Designing a minibinder for a TauD/TfdA-like protein

The target is a TauD/TfdA-like domain-containing protein from the Sordariomycetes fungi. Its binding site combines strands from distant parts of the chain with neighbouring helices and loops.

Target sequence: MPRLSYARDPDHVRQISQHLEKVGMLKIKLGFPDSNSDYLRQLLHSLHEHHDHRLPISHSATRGWFWDVRPSQETGFQAADHHHHHQARSETMDDFPWHTDCSYEEPPPRYFALQVLQHDRYGGGTRLGELLPASARAALRAPEYRISIPAEFVKDPSRRHIRAAVLAAAGPGGGGGGEGPDDDDVDGESTTHLIRYREDILEPLTDRASRALAGREVRARATVHLRSSDLPAGSVILMDNRRWLHARNRVNDPARHLRRVRWDVRPFDGGGDAPESRA

Starting binder, 70 residues: MEEREIEEGEEVENPLGLEVRVEPEEDDDDYEVELTLIEVKDDELTYKYMTIRRRRGRIRVYYRERRVRR

In silico complex, binder last:
């Protein structure tokens, strides 16, 4: 299929890889139907084979890489599953404030993509924000936060939360070389700031952690507003999940349907071999 | 490459066909936002690049596109 061959074209794949590294966000508009996500699947293979991306997170052999995100009926979902009746925030019609995906994972994925299968026809909308803390703060880098694992994602009932930092600095292993040891500075510090954040599951454990969150030390310096009508079917957004925050307005269309994939899991702090468990 | 200077708060025609608001939080902050749209068609790729740069209270918009045919 000639139209799918672009996902294997060396220059096209290289341009995407370079934009993800440089900016961490881009939009792709497919001018052809692709309801099975064949373009995105091939692109992810090409990024793996030629640009050192790790393959996507897979739930099982039968689920594969992709997860369809759409509203589910809370009463039907809850009534049908007494053990697992919790609904993921992404599958509600509620708004979803500024967050990164999988902030409760050790480590969270570096990249994700959203393919639009059906946009919200009656409202909605998406905001994207590149992280810029007002200043690098030692309090956000300290592991003084409890991050709750949402009930629908708990795998081990004895482990319902993690203790972590909100900010990490890019290290030698995290795709940025030469991280300096000094992290208390400084406006103009060249250290890349990586974030994991979702307010409704994040609890500060110390007074300084509490003050850091109350002081709005996590903010986007600029926002990109995307109306739902600006993301028709065939739109694909690729994002660096550690540099960009995203949010959405309340869903007004129960037929809204996105497809999500997450990939390139790497240690969050860039400091080398870190987690006790492996993904 | 097209370059245009705009006043802060001025509406900008968006050559990417997207509604874009850049809402800086501090008056003195310099910033740059790069937006990229890649259109993938049967016979053609179009790369559209837009950079919005604020420096010393002046906002400039840069636009470039590149087309690749088979």
């Amino acid at each position: 299929m000639p139209r799918l061959s672009y996902a294997r074209d060396p220059d096209h794949v290289r341009q995407i890889s370079q934009h993800l590294e440089k900016v961490g966000m881009l939009k792709i508009k497919l001018g052809f139907p692709d309801s099975n996500s064949d373009y995105l699947r091939q692109l992810l293979h090409s990024l793996h084979e030629h640009h050192d991306h790790r393959l996507p997170i897979s739930h099982s052999a039968t689920r594969g890489w992709f997860w369809d995100v759409r509203p589910s009926q809370e009463t039907g979902f809850q009534a049908a599953d007494h053990h697992h009746h919790h609904q993921a925030r992404s599958e509600t019609m509620d708004d979803f404030p500024w967050h990164t995906d999988c902030s409760y994972e050790e480590p969270p994925p570096r990249y994700f993509a959203l393919q639009v299968l059906q946009h919200d026809r009656y409202g909605g909308g998406t905001r994207l924000g590149e992280l810029l803390p007002a200043s690098a703060r030692a309090a956000l880098r300290a592991p003084e936060y409890r991050i709750s694992i949402p009930a629908e994602f708990v795998k081990d009932p004895s482990r319902r939360h993690i203790r972590a930092a909100v900010l990490a600095a890019a290290g030698p292993g995290g795709g940025g070389g030469g991280e300096g040891p000094d992290d208390d500075d400084v406006d103009g510090e060249s250290t890349t700031h990586l974030i994991r954040y979702r307010e409704d599951i994040l609890e500060p454990l110390t007074d300084r952690a509490s003050r850091a969150l109350a002081g709005r030390e996590v903010r986007a310096r600029a926002t990109v507003h995307l109306r739902s009508s600006d993301l028709p079917a065939g739109s694909v957004i690729l994002m660096d999940n550690r540099r960009w925050l995203h949010a959405r307005n309340r869903v007004n269309d129960p037929a809204r349907h996105l497809r999500r994939v997450r990939w390139d899991v790497r240690p969050f702090d860039g400091g080398g071999d870190a987690p006790e468990s492996r993904a | 490459m097209e370059e245009r200077e705009i006043e802060e708060g001025e509406e900008v025609e968006n050559p990417l066909g997207l509604e874009v608001r850049v809402e800086p939080e501090e008056d003195d902050d310099d910033y740059e936002v790069e937006l990229t749209l890649i259109e993938v068609k049967d016979d053609e790729l179009t790369y559209k690049y837009m950079t919005i740069r604020r420096r010393r209270g002046r906002i400039r918009v840069y636009y470039r596109e590149r087309r690749v045919r088979r």

All structures here are computed rather than measured, as is every verdict on whether binding improves, declines or holds. Each variant mutates the baseline, the best binder so far, and is compared with it.

1. Binder Glu26, in a loop, only grazes target Arg219, while binder Tyr49, on strand 4, hydrogen-bonds to target Gln15. Would E26D with Y49L hurt how this binder sticks to the target?

Result: No, no real effect is predicted, and the starting design remains the baseline. Neither new residue keeps a steady target contact. Binder Asp29 gains a salt bridge to target Arg221, while binder Arg66 loses one to target Asp11, so gains and losses may offset each other.

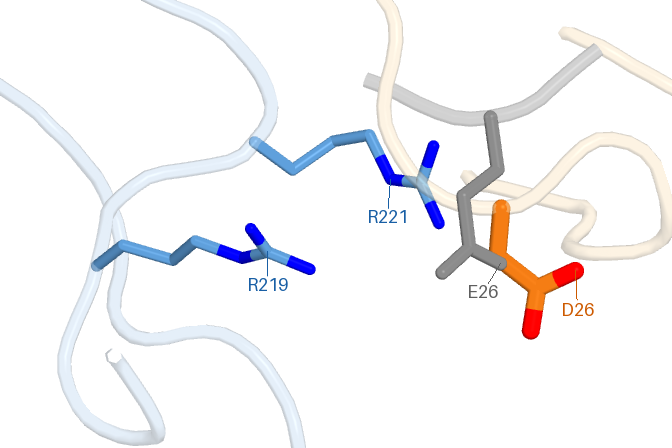
E26D near target Arg219 and Arg221, with the old side chain in gray, the new one in orange and target residues in blue. In every panel, a dashed line is a polar contact in that particular model; a bond that most other predictions lack is treated as absent in the text.

2. Binder Tyr47, on strand 4, hydrogen-bonds to target His12 and rests against target Gln15. Would the Y47R variant bind more weakly than the baseline, or more strongly?

Result: Probably neither; predicted binding is roughly equal, and the baseline stays. Arginine keeps the Gln15 contact but loses the hydrogen bond, and a few contacts lapse elsewhere. Its long side chain may replace enough of the ring's packing.

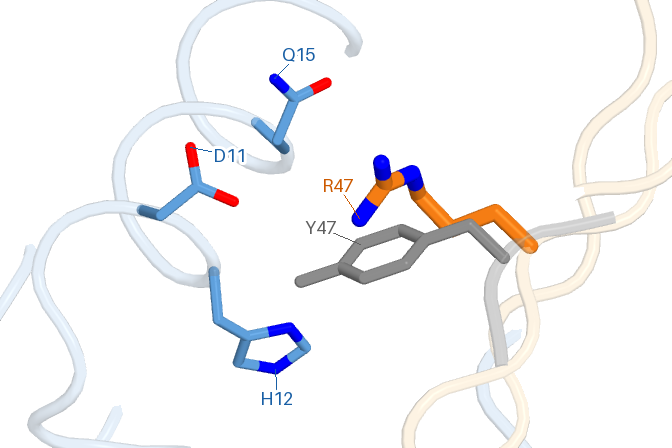
Y47R beside target Asp11, His12 and Gln15.

3. Binder Glu25, in a loop, forms a salt bridge with target Arg219. Would you expect E25D to destabilise the complex?

Result: No, the complex is predicted to be stabilised, and this variant becomes the baseline. Asp25 keeps the salt bridge. Binder Glu23 gains backbone pairing and packing with target Arg221, and binder Glu34 gains a backbone hydrogen bond to target His19. Holding the same charge on a shorter side chain may draw binder strand 2 closer to the target.

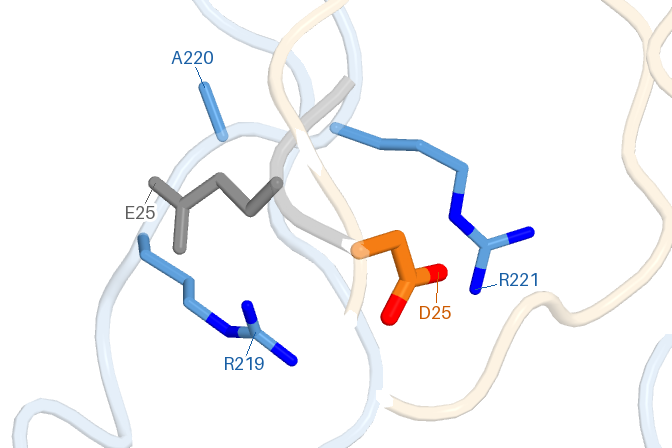
E25D with target Arg219, Ala220 and Arg221.

4. Binder Glu44, on strand 4, makes a backbone hydrogen bond to target Tyr6. Does E44F compromise binding?

Result: No, modelled binding is intact, and the baseline is unchanged. Phe44 keeps that bond and adds no contact. An interaction made through the backbone probably cares little whether this side chain is acidic or aromatic.

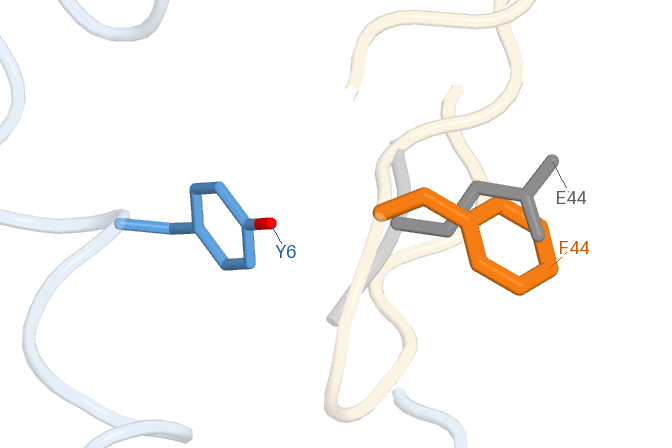
E44F next to target Tyr6.

5. On strand 3, binder Leu35 touches target Val224. Binder Ile38 nestles against target His12, Ile16 and Leu26, and its backbone pairs with target Lys27 and Lys29. What happens to affinity when L35W and I38Q are introduced?

Result: Predicted affinity falls, so neither mutation is kept. Trp35 adds contact with target Met25. Gln38 retains the backbone pairing but loses Ile16, and binder Thr36 loses its hydrogen bond to target His19. A polar amide may suit this largely hydrophobic patch poorly, or the bulky tryptophan may disturb the strand; this variant cannot separate the two.

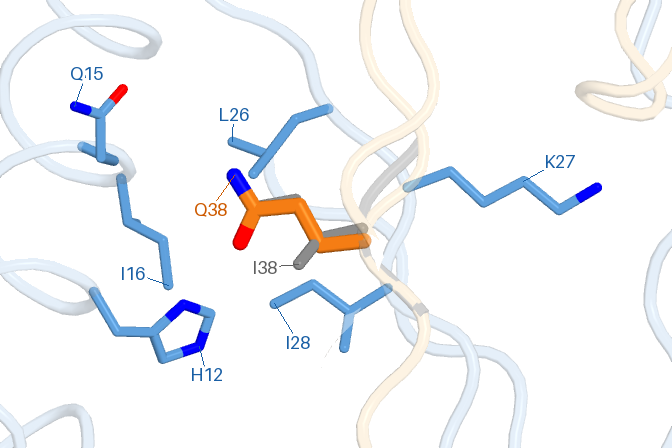
I38Q among target His12, Ile16, Leu26 and their neighbours.

6. Binder Glu34, on strand 3, makes a backbone hydrogen bond to target His19, and binder Asp43, in a loop, makes one to target Tyr6. Does binding survive E34N with D43N intact?

Result: Yes, it is predicted to stay about the same, and the baseline stands. Asn43 keeps its bond, while Asn34 trades the His19 bond for contact with target Val23. Binder Tyr49 now leans on His19. Neither negative charge appears essential.

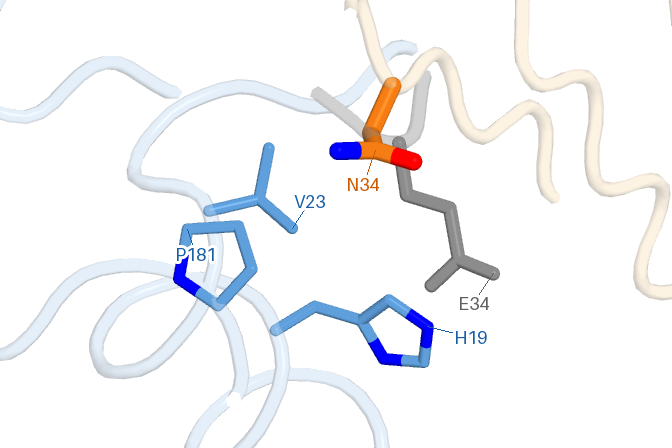
E34N with target His19, Val23 and Pro181.

7. Binder Glu23, on strand 2, has backbone pairing and packing with target Arg221 and a hydrogen bond to target Thr223. Binder Thr36, on strand 3, touches and hydrogen-bonds to target His19 and pairs with the backbone of target Lys27. Would E23F with T36L hurt binding?

Result: No, the prediction shows no real effect, and the baseline stays. Both backbone pairings persist. Phe23 lies against Thr223, and Leu36 against His19 and target Leu26. The new nonpolar packing may compensate for the lost side-chain hydrogen bonds.

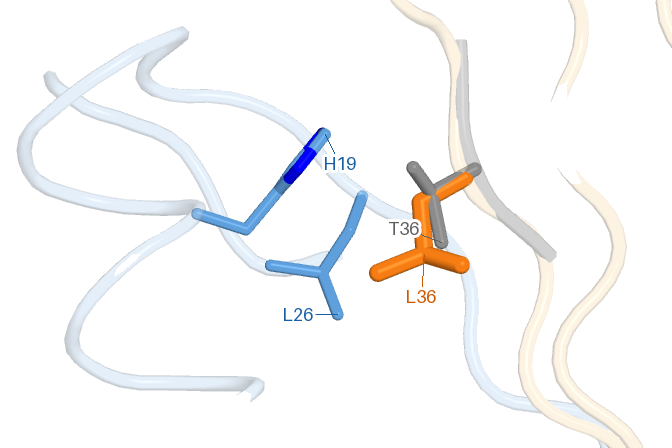
T36L beside target His19 and Leu26.

8. Binder Val20, on strand 2, makes only faint contact with target Thr223 and Val224. Would the V20E variant bind more weakly than the baseline, or more strongly?

Result: More weakly, according to the prediction, so it is set aside. Glu20 finds no steady partner, and binder Glu23 loses its hold on target Arg221 and Thr223, including the backbone pairing. Valine favors strands and suits a nonpolar neighbour such as Val224, so a charged replacement may unsettle this whole edge.

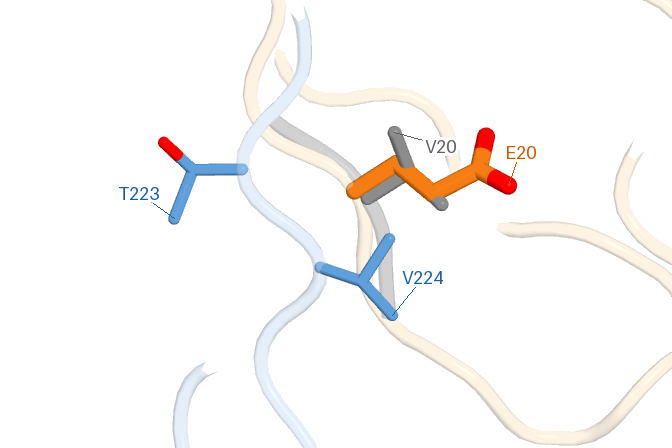
V20E near target Thr223 and Val224.

9. Binder Leu18, in the loop before strand 2, sits against target Lys27, Val224 and Leu226. Would you expect L18G to destabilise the complex?

Result: No, the modelled complex is stabilised, and L18G joins E25D in the baseline. Gly18 makes a backbone hydrogen bond to target Asp230, while binder Leu16 settles against target Met25, Lys27 and Val224. Glycine's small size and flexibility probably let the loop rearrange so that a neighbour takes over the packing.

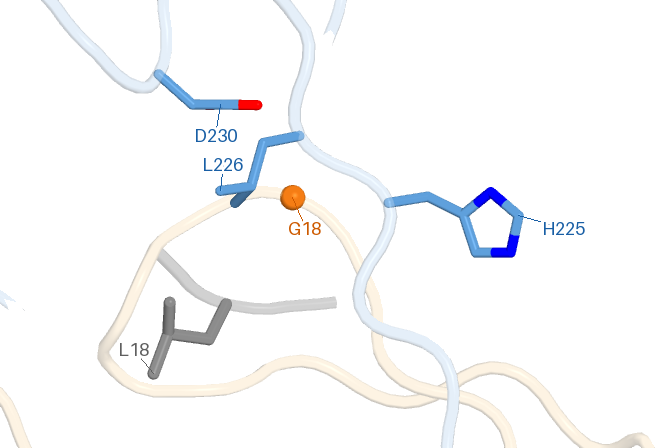
L18G near target His225, Leu226 and Asp230, with the old binder laid onto the new pose.

10. In the same loop, binder Leu16 contacts target Met25, Lys27 and Val224, with a backbone hydrogen bond to Lys27. Does L16W compromise binding?

Result: Yes, predicted binding is compromised, and leucine stays. Trp16 loses Val224 but keeps the other contacts and also reaches target Leu26, Leu128, Leu226 and Ile237. Binder Asp25 gains a salt bridge to target Arg221 and loses touch with target Leu132. These contacts do not readily explain the decline, though the large ring may fit only with strain.

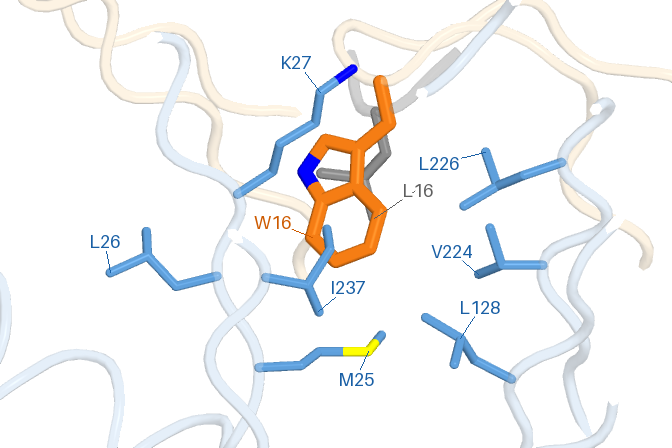
L16W among target Met25, Leu26, Lys27, Leu128, Val224, Leu226 and Ile237.

11. Binder Gly17, also in this loop, brushes target Val224, His225, Leu226 and Asp230. Binder Glu44 has its backbone hydrogen bond to target Tyr6. What happens to affinity when G17R and E44Y are introduced?

Result: Computed affinity falls, and both mutations are dropped. Arg17 rests against Asp230 without forming a salt bridge, Tyr44 keeps the backbone bond, and binder Leu16 loses target Val224. Since phenylalanine is tolerated at position 44, disturbance of the loop by arginine seems the likelier cause, although G17R is not tested alone.

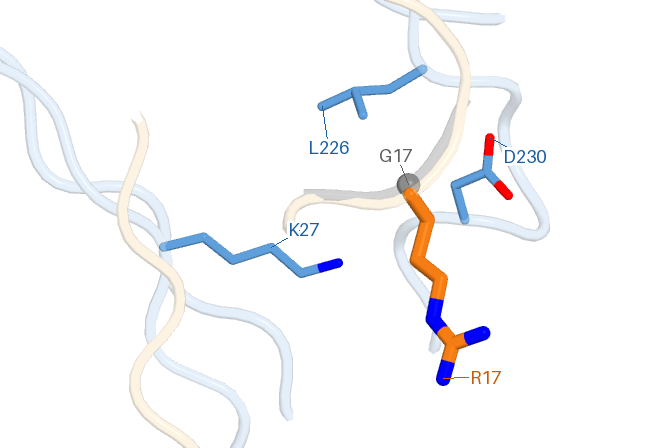
G17R with target Lys27, Leu226 and Asp230.

12. Binder Pro24, in the loop after strand 2, skims target Leu132 and Arg219. Binder Thr36 still touches and hydrogen-bonds to target His19 and pairs with target Lys27. Does binding survive P24F with T36L intact?

Result: Yes, and it is predicted to improve, so both mutations enter the baseline. Phe24 lies against target Arg221, while Leu36 exchanges the His19 hydrogen bond for added packing with target Leu26. Binder Arg21 and Val22 gain contact with target Thr223 and Ala222, respectively, and binder Asp25 regains its salt bridge to target Arg219. Aromatic rings suit arginine's flat, charged group, and removing proline may free the backbone. T36L also appears in the neutral variant 7, which hints at a role for Phe24, but neither mutation is isolated.

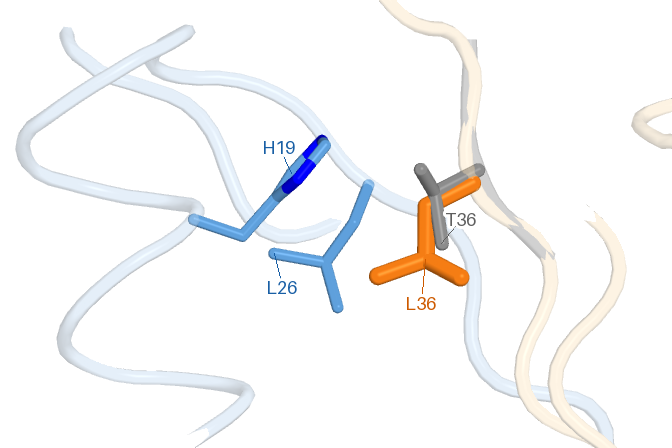
T36L with target His19 and Leu26.

13. Binder Glu23 now meets the target only through backbone pairing with target Arg221. Would E23N hurt how the binder sticks?

Result: No, no real effect is expected, and glutamate stays. Asn23 makes the same pairing. As with phenylalanine in variant 7, the backbone seems to matter more here than the side chain.

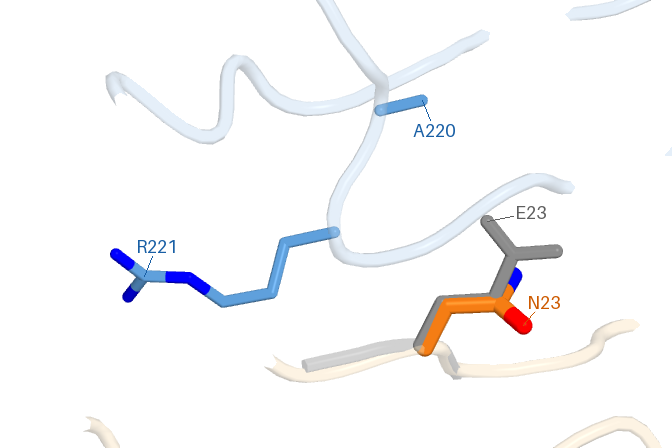
E23N beside target Ala220 and Arg221.

14. Binder Gly18 makes a backbone hydrogen bond to target Asp230. Binder Glu34 makes one to target His19 and also rests against it. Would the variant with G18H and E34F bind more weakly than the baseline, or more strongly?

Result: Far more weakly, by prediction, and the baseline is retained. His18 keeps the Asp230 bond, while Phe34 leaves His19 for target Val23. Strand 2 changes backbone partners: binder Glu19 loses target His225, binder Arg21 moves from target Thr223 to His225, and binder Glu23 picks up Thr223. This slip in register may explain the large loss. A side chain at position 18 could hinder the loop, as leucine apparently does, but E34F may also contribute.

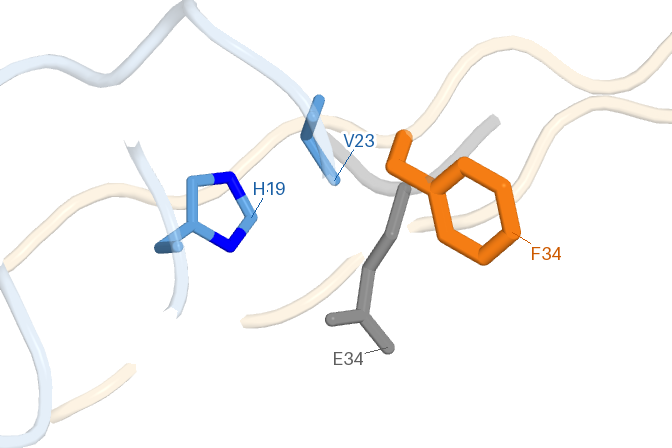
E34F near target His19 and Val23.

The best design overall is variant 12, which carries L18G, P24F, E25D and T36L. It is predicted to bind far better than the starting design, with a confidently modelled interface.

Its sequence: MEEREIEEGEEVENPLGGEVRVEFDEDDDDYEVELLLIEVKDDELTYKYMTIRRRRGRIRVYYRERRVRR

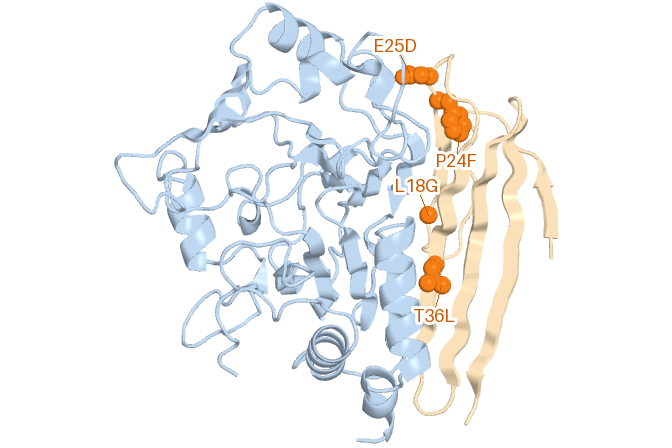
The whole final complex, with the target in pale blue, the binder in pale orange and side chains that differ from the start as orange spheres.

The predictions favor a binder that pairs backbones with two stretches of this target. Binder Glu19, Arg21 and Glu23 pair with target His225, Thr223 and Arg221, while binder Leu36, Ile38 and Val40 run along target Lys27 to Gly31. The latter three also lay aliphatic side chains against a surface that includes target Leu26, Ile16 and Leu30. Binder Leu45 and Tyr47 add contacts with target Tyr6, His12 and Gln15.

Around those strands, the favored binder has leucine at 16, flexible glycines at 17 and 18, a small hydrophobic residue at 20 and a short acid at 25 facing target Arg219. Phenylalanine at 24 is favored in combination with leucine at 36. Positions 23, 26, 43, 44, 47 and 49 appear more tolerant.

The predictions argue against tryptophan at 16 and glutamate at 20, and against the pairs L35W with I38Q, G17R with E44Y and especially G18H with E34F. Added bulk seems worthwhile only where the loop can still settle and both strands stay in register.